# Side-chain substitutions in a minibinder against a HicA family toxin

A lone glutamate supplies the only acidic side chain in the binding site considered here. It lies in a loop just ahead of a helix that begins with proline, glycine and leucine and continues with basic residues. The target was a type II toxin-antitoxin system HicA family toxin from Actinomycetes, and the binder was a helical protein of 74 residues. All structures and outcomes came from computation, and none was measured in the laboratory.

Target sequence: MPNFPACRGRELLAAVKRLGYTVTRQSGSHRTMEAPGRPRLLFSFHDNAEVPPGLVRKVLVRDIGLDVDTALDILKG

Starting binder: DEEIDQILEEIQEEGEELSEEDLAAVKELIRRTIRKLGGKLSVQQYYYIYYYYRKYRNNVDLAERKSLEIFKNW

Structure prediction before any mutation:
Amino acid sequence: MPNFPACRGRELLAAVKRLGYTVTRQSGSHRTMEAPGRPRLLFSFHDNAEVPPGLVRKVLVRDIGLDVDTALDILKG
Amino acid sequence: DEEIDQILEEIQEEGEELSEEDLAAVKELIRRTIRKLGGKLSVQQYYYIYYYYRKYRNNVDLAERKSLEIFKNW
Repeated sequence: MPNFPACRGRELLAAVKRLGYTVTRQSGSHRTMEAPGRPRLLFSFHDNAEVPPGLVRKVLVRDIGLDVDTALDILKG
Repeated sequence: DEEIDQILEEIQEEGEELSEEDLAAVKELIRRTIRKLGGKLSVQQYYYIYYYYRKYRNNVDLAERKSLEIFKNW
């Protein structure tokens, strides 16, 4: 099973934006993000906050629905 | 308790499993954190607690402190 990296909130945000997500609402560190044909995403990480590997995986694979290889590729940019 | 078990089961499916003893310690830490914050934890907060528990191995107080630092600016 491939290991996901920990990353900073801004790095995960950039990955999500590469999938077509845009911020539709923001209150502090909580961002509602939407993309055509994809589920609505509640992004609640400060740009400099550490995001644990399991949560990076949850967001990209479980919440968004990417396969593991695609999720890892999108993180790289 | 039932919600706690379900969430932790999902987290373990995505990563490395903990021993029964370590899992019990994580559940205790989650319950303690709920009491301190006075309410339910989000799934994201569970991931932080699990991660910091594993990272600091057998130092529950440190894992709690690190988790609460993240949650303070939540």

Each mutant was made from, and compared with, the best design so far, termed the incumbent. Substituted residues always belong to the binder, and target residues are identified as such.

## Tyrosine 47 to tryptophan, tyrosine 51 to glutamate and tyrosine 52 to glutamine

All three tyrosines lay on helix 3. Tyr47 rested against target Gly54, Leu55 and Lys58, Tyr51 covered target Glu50, Pro52 and Pro53, and both Tyr51 and Tyr52 hydrogen-bonded to that glutamate. The mutant underperformed severely in silico and could not be placed reliably on the target. Charge repulsion from target Glu50 and a poor fit for the bulkier tryptophan were both plausible causes.

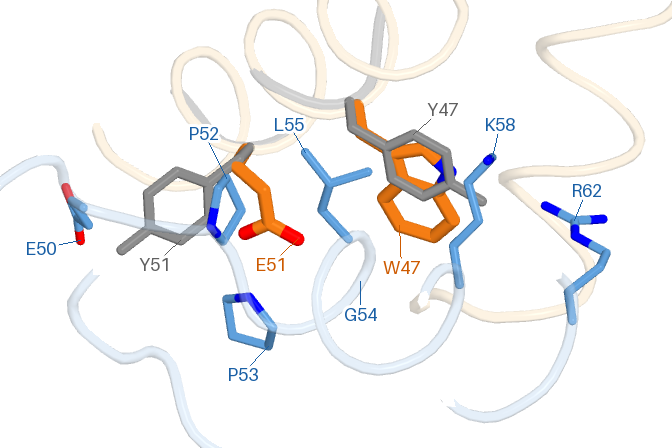
Tyrosine 47 to tryptophan and tyrosine 51 to glutamate, laid onto the earlier design's pose near target Glu50, Pro52 and Leu55, with old side chains gray, new ones orange and target residues blue. Each close-up shows one of several predicted models, with close polar atoms joined by dashes; only those that persist from model to model count as bonds in the text.

## Valine 43 to serine and tyrosine 51 to glutamine

Val43, on helix 3, only grazed target Lys58, whereas Tyr51 combined a hydrogen bond with packing on the target's two prolines. The pair was predicted to diminish binding sharply, and no dependable binding mode emerged. Loss of the tyrosine seemed the likelier cause, since glutamine can hydrogen-bond but offers a proline no aromatic face.

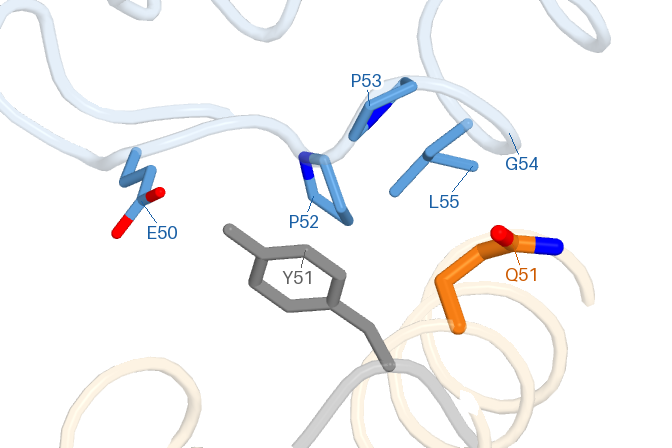
Tyrosine 51 to glutamine, beside target Glu50, Pro52 and Pro53.

## Glutamate 14 to aspartate, glutamine 44 to glutamate and tryptophan 74 to phenylalanine

Glu14, on helix 1, formed a salt bridge with target Arg62. Gln44, on helix 3, hydrogen-bonded to target Ser44 and lay against target Phe45 and Leu55, while the terminal Trp74 brushed target Ser29, His30 and Ser44. This mutant outperformed the starting design in silico and became the incumbent.

Asp14 paired with both Arg57 and Arg62 of the target, although binder Glu10 lost its bridge to the latter. Glu44 hydrogen-bonded to the side chain and backbone of target Ser44, and Phe74 settled against the same serine. The added negative charge may have suited this basic surface, but the credit could not be apportioned.

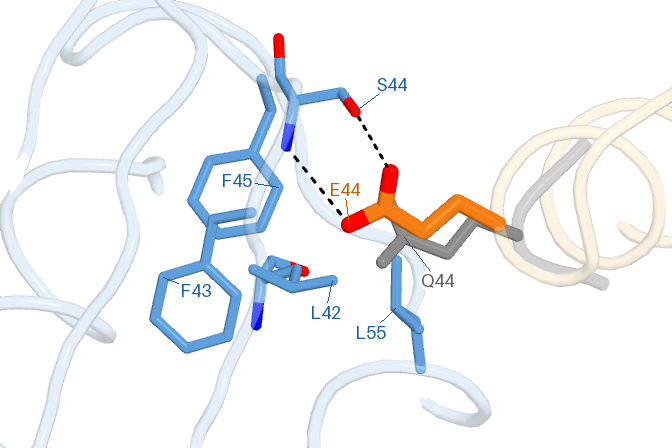
Glutamine 44 to glutamate, with target Ser44, Phe45 and Leu55.

## Glutamate 13 to arginine and tyrosine 47 to threonine

Glu13, on helix 1, formed a salt bridge to target Arg62, and Tyr47 lay along the target helix. These substitutions were predicted to be very harmful, leaving the binder's position uncertain. Arginine would have turned attraction into repulsion, and threonine was probably too short to fill the space that target Gly54 leaves open.

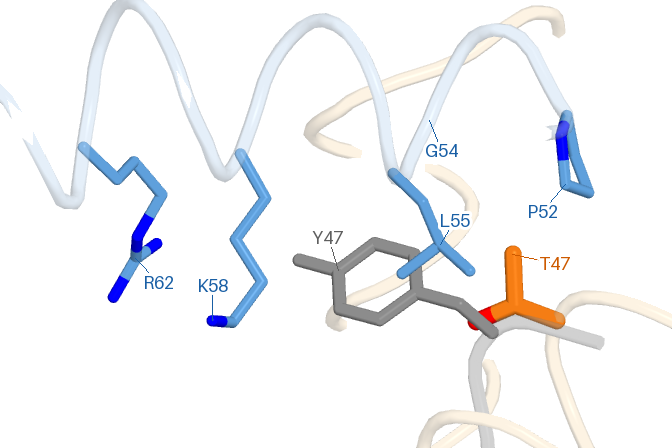
Tyrosine 47 to threonine, opposite target Gly54, Leu55 and Lys58.

## Glutamate 44 to valine and tyrosine 47 to phenylalanine

Glu44 hydrogen-bonded to target Ser44, and both it and Tyr47 touched target Leu55. The mutant underperformed the incumbent in silico. Phe47 preserved the tyrosine's packing, and Val44 still reached the leucine but lost the hydrogen bonds. The cost may have come from those bonds or from the missing tyrosine hydroxyl.

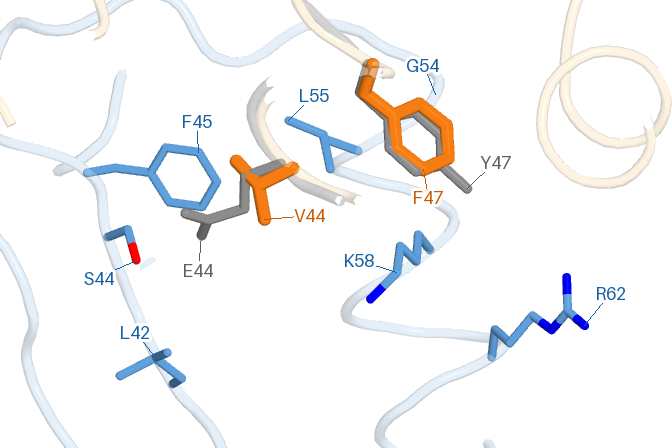
Tyrosine 47 to phenylalanine and glutamate 44 to valine, near target Ser44, Leu55 and Lys58.

## Aspartate 14 to glutamate, valine 43 to aspartate and phenylalanine 74 to glutamine

In the incumbent, Asp14 engaged target Arg57 and Arg62, Val43 leaned on target Lys58, and Phe74 met target Ser44. The combination was predicted to diminish binding. All three new residues made only glancing contact with the target. Binder Glu10 regained its bridge to target Arg62, but this apparently did not make up for the lost packing and ion pairs.

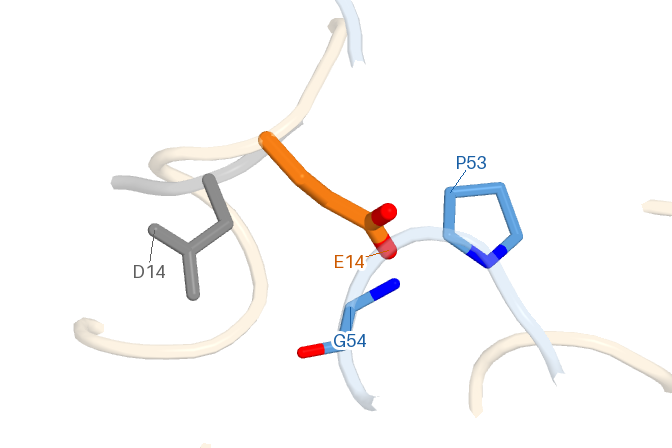
Aspartate 14 to glutamate, with the old binder laid onto the new pose near target Pro53 and Gly54.

## Glutamate 10 to asparagine, glutamate 13 to tryptophan and lysine 55 to isoleucine

On helix 1, Glu10 made a backbone hydrogen bond with target Arg62, and Glu13 a salt bridge. Lys55, on helix 3, paired with target Glu50. Together the substitutions were predicted to be harmful. Asn10 kept the backbone bond, but Trp13 merely skimmed the target's arginines and Ile55 found no lasting partner. Trading salt bridges for nonpolar groups with little to pack against was the probable cause.

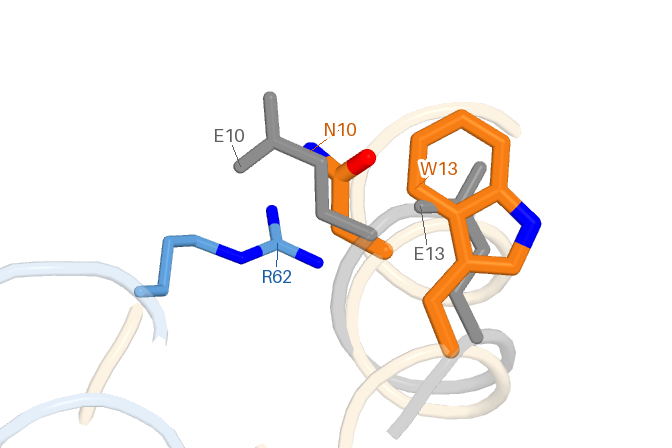
Glutamate 10 to asparagine and glutamate 13 to tryptophan, beside target Arg62.

## Tyrosine 47 to asparagine and tyrosine 48 to histidine

Tyr47 covered the start of the target helix, while its neighbor Tyr48 lay on target Glu50 and Pro52 and hydrogen-bonded to the glutamate's backbone. In silico, the mutant underperformed by a wide margin, and its placement was unresolved. The smaller, more polar replacements probably left this largely nonpolar patch poorly covered.

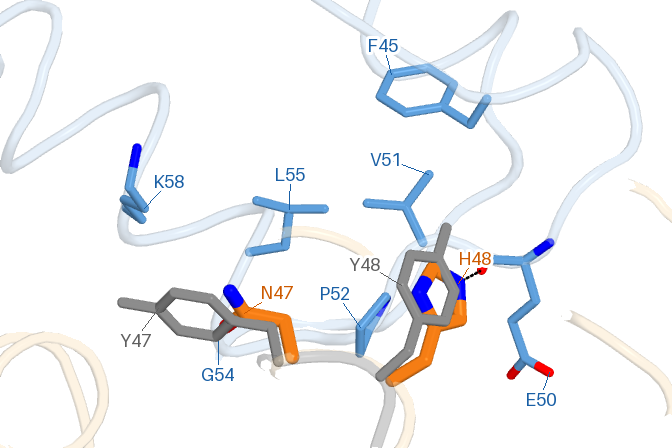
Tyrosine 48 to histidine and tyrosine 47 to asparagine, near target Glu50, Pro52 and Leu55.

## Glutamate 44 to leucine, tyrosine 52 to phenylalanine and asparagine 73 to phenylalanine

Glu44 hydrogen-bonded to target Ser44, and Tyr52 to target Glu50. Asn73, on helix 4, rested on target His46 and made backbone hydrogen bonds with it and target Ser29. Predicted binding was greatly diminished, and no trustworthy complex was obtained. Each substitution removed a polar group, including the hydroxyl that Tyr52 presumably donated to the glutamate, so the losses may have accumulated.

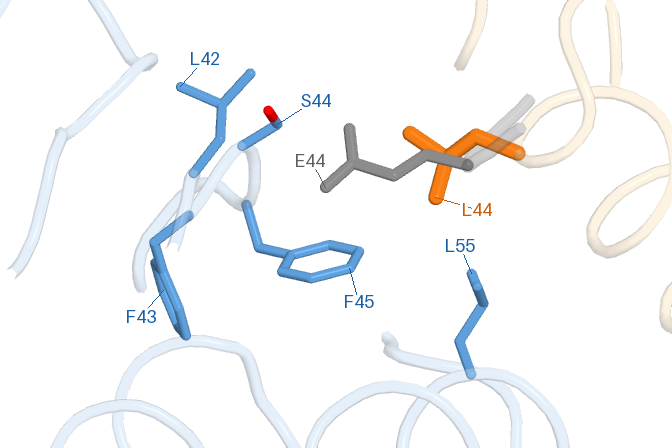
Glutamate 44 to leucine, with target Ser44, Phe45 and Leu55.

## Aspartate 14 to glutamate and tyrosine 47 to methionine

Asp14 bridged the target's two arginines, and Tyr47 spanned target Gly54, Leu55 and Lys58. The pair was predicted to be strongly harmful, with no credible pose. A flexible methionine may have been a poor stand-in for a flat ring, although the longer acid could also have contributed.

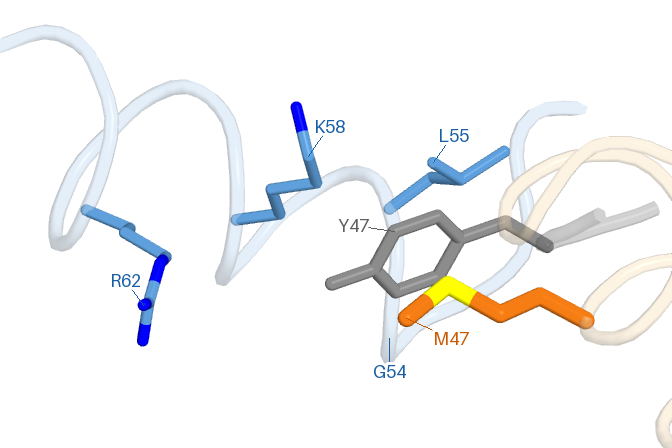
Tyrosine 47 to methionine, opposite target Gly54, Leu55 and Lys58.

## Glutamate 44 to glycine, tyrosine 48 to leucine and phenylalanine 74 to glutamate

Glu44 and Phe74 both met target Ser44, and Tyr48 engaged target Glu50 and Pro52. The mutant heavily underperformed the incumbent in silico and lacked a well-defined position on the target. Leucine could not reproduce the tyrosine's hydrogen bond, and glycine may have weakened helix 3 as well as removing contacts.

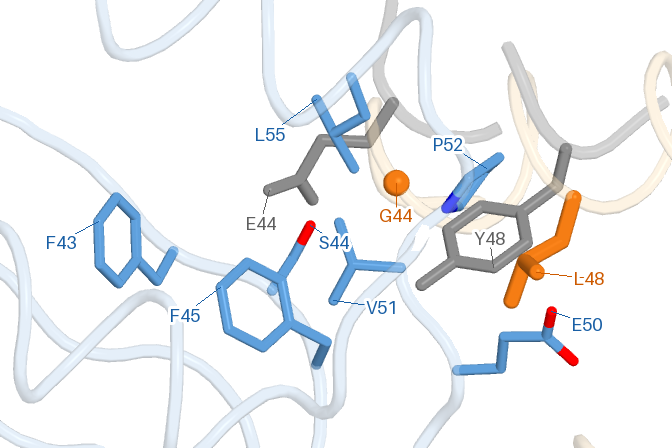
Tyrosine 48 to leucine and glutamate 44 to glycine, near target Ser44, Glu50 and Pro52.

## Glutamate 10 to threonine, glutamate 44 to valine and phenylalanine 74 to isoleucine

Glu10 had a backbone hydrogen bond with target Arg62, while Glu44 and Phe74 contacted target Ser44. This set was predicted to be harmless but brought no gain, so the incumbent was retained. Thr10 lay against the arginine, Val44 and Ile74 both reached target Phe45, and binder Ile70 met target Ala49. New nonpolar packing may have offset the lost hydrogen bonds. Valine at position 44 was thus tolerable in this setting, which cast some suspicion on Phe47 in the earlier valine mutant.

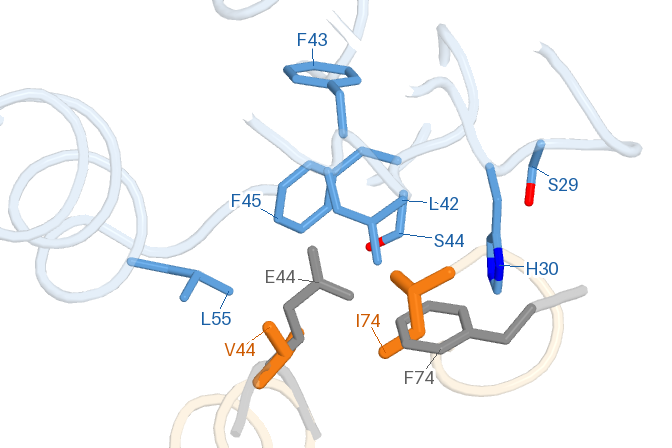
Glutamate 44 to valine and phenylalanine 74 to isoleucine, around target Ser44, Phe45 and Leu55.

## Glutamate 10 to glutamine and glycine 15 to aspartate

Glu10 held target Arg62 through a backbone hydrogen bond, and Gly15, in the loop after helix 1, had no persistent contact. These substitutions were predicted to boost binding, and the mutant became the incumbent. Gln10 lay against the arginine, and both Asp15 and Asp14 now touched target Gly54, while Val43 left target Lys58. A closer fit against the start of the target helix may have been responsible, though neither substitution was tested alone.

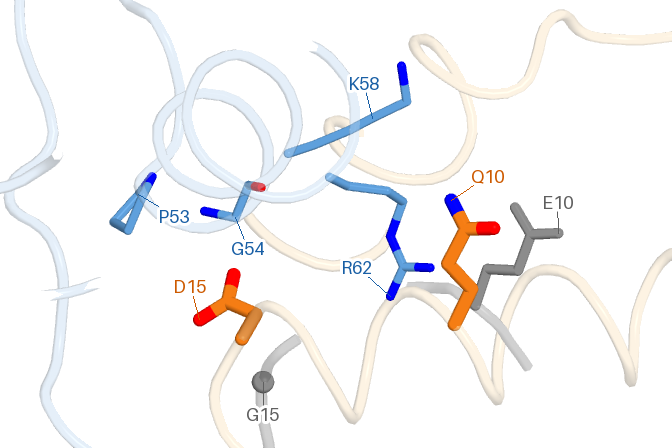
Glutamate 10 to glutamine and glycine 15 to aspartate, near target Gly54 and Arg62.

## Glutamate 13 to valine, aspartate 15 to glutamate and asparagine 73 to valine

Glu13 paired with target Arg62, Asp15 touched target Gly54, and Asn73 made a backbone hydrogen bond with target His46. The mutant was predicted to diminish binding greatly. Glu15 gained a hydrogen bond to the glycine's backbone and Val73 kept its bond to the histidine, but Val13 scarcely reached the arginine. Losing a polar partner for that residue was the most evident defect, though it hardly explained so large a decline.

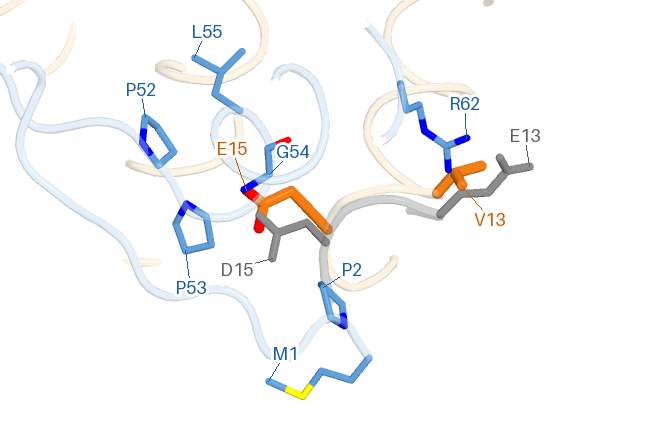
Aspartate 15 to glutamate and glutamate 13 to valine, beside target Gly54 and Arg62.

## Aspartate 14 to glutamate and phenylalanine 74 to tyrosine

Asp14 now lay against target Gly54 and Arg57 and bridged to target Arg62, while Phe74 only brushed target Ser29 and His30. The mutant markedly underperformed in silico. Glu14 kept the salt bridge but left the glycine, and Tyr74 remained peripheral. These modest shifts did not account for the size of the effect. All three mutants restoring Glu14 had fared worse, which suggested a preference for the shorter acid, although each carried other changes.

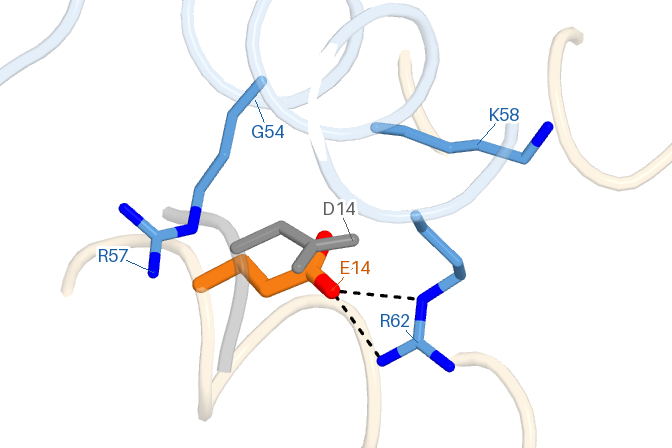
Aspartate 14 to glutamate, with target Gly54, Arg57 and Arg62.

## Glutamate 13 to glutamine and glutamate 69 to aspartate

Glu13 formed a salt bridge with target Arg62, whereas Glu69, on helix 4, had no stable contact. The pair was predicted to be helpful and was carried forward. Gln13 hydrogen-bonded to the arginine, and Asp69 stayed clear of the target. With Asp14 already supplying a countercharge, a neutral polar partner may have sufficed, but the contacts did not explain the gain itself.

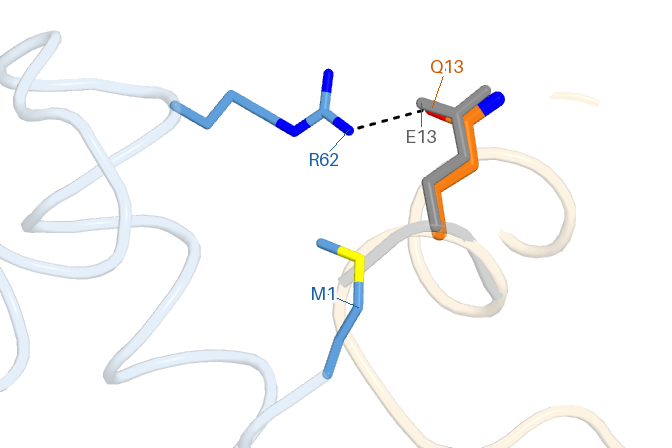
Glutamate 13 to glutamine, near target Arg62.

## The resulting design and the preferences of the target

That mutant was the best overall and far outperformed the starting design in silico, with a confidently modelled interface. It differed from the start by Gln10, Gln13, Asp14, Asp15, Glu44, Asp69 and Phe74.

Final binder: DEEIDQILEQIQQDDEELSEEDLAAVKELIRRTIRKLGGKLSVEQYYYIYYYYRKYRNNVDLAERKSLDIFKNF

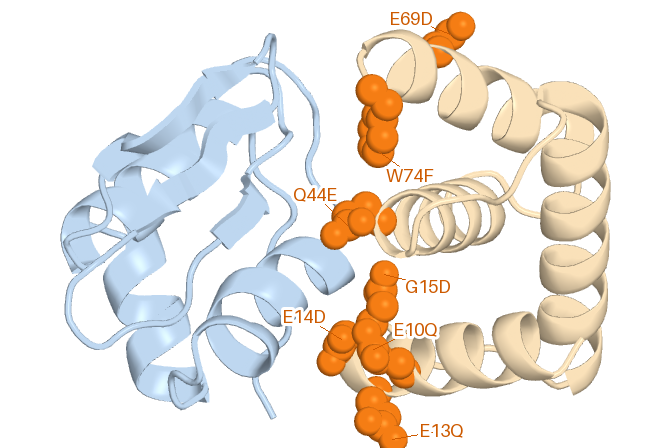
The whole final complex, with the target pale blue, the binder pale orange and side chains that differ from the start as orange spheres.

The predictions favored keeping the four tyrosines of helix 3. Tyr47, Tyr48 and Tyr51 covered the target from Pro52 to Leu55, while Tyr48, Tyr51, Tyr52 and Lys55 surrounded target Glu50 with hydrogen bonds and a salt bridge. Every mutant that replaced one of these residues fared worse, although always with other substitutions present. Among those replacing a tyrosine, only the one with Phe47 kept a reliable pose.

Around target Gly54 and Arg62, the predictions favored short acids at binder positions 14 and 15 and glutamines at 10 and 13. Glu44 suited target Leu55 and Lys58, forming a salt bridge with the lysine in the final model, though valine was tolerated in one combination. Asn73 held the edge of the site at target Ser29 and His46. The changes to avoid, on this computed evidence, were loss of the aromatic rings, a basic or nonpolar residue at position 13, a longer acid at position 14, and removal of the polar partners of target Glu50.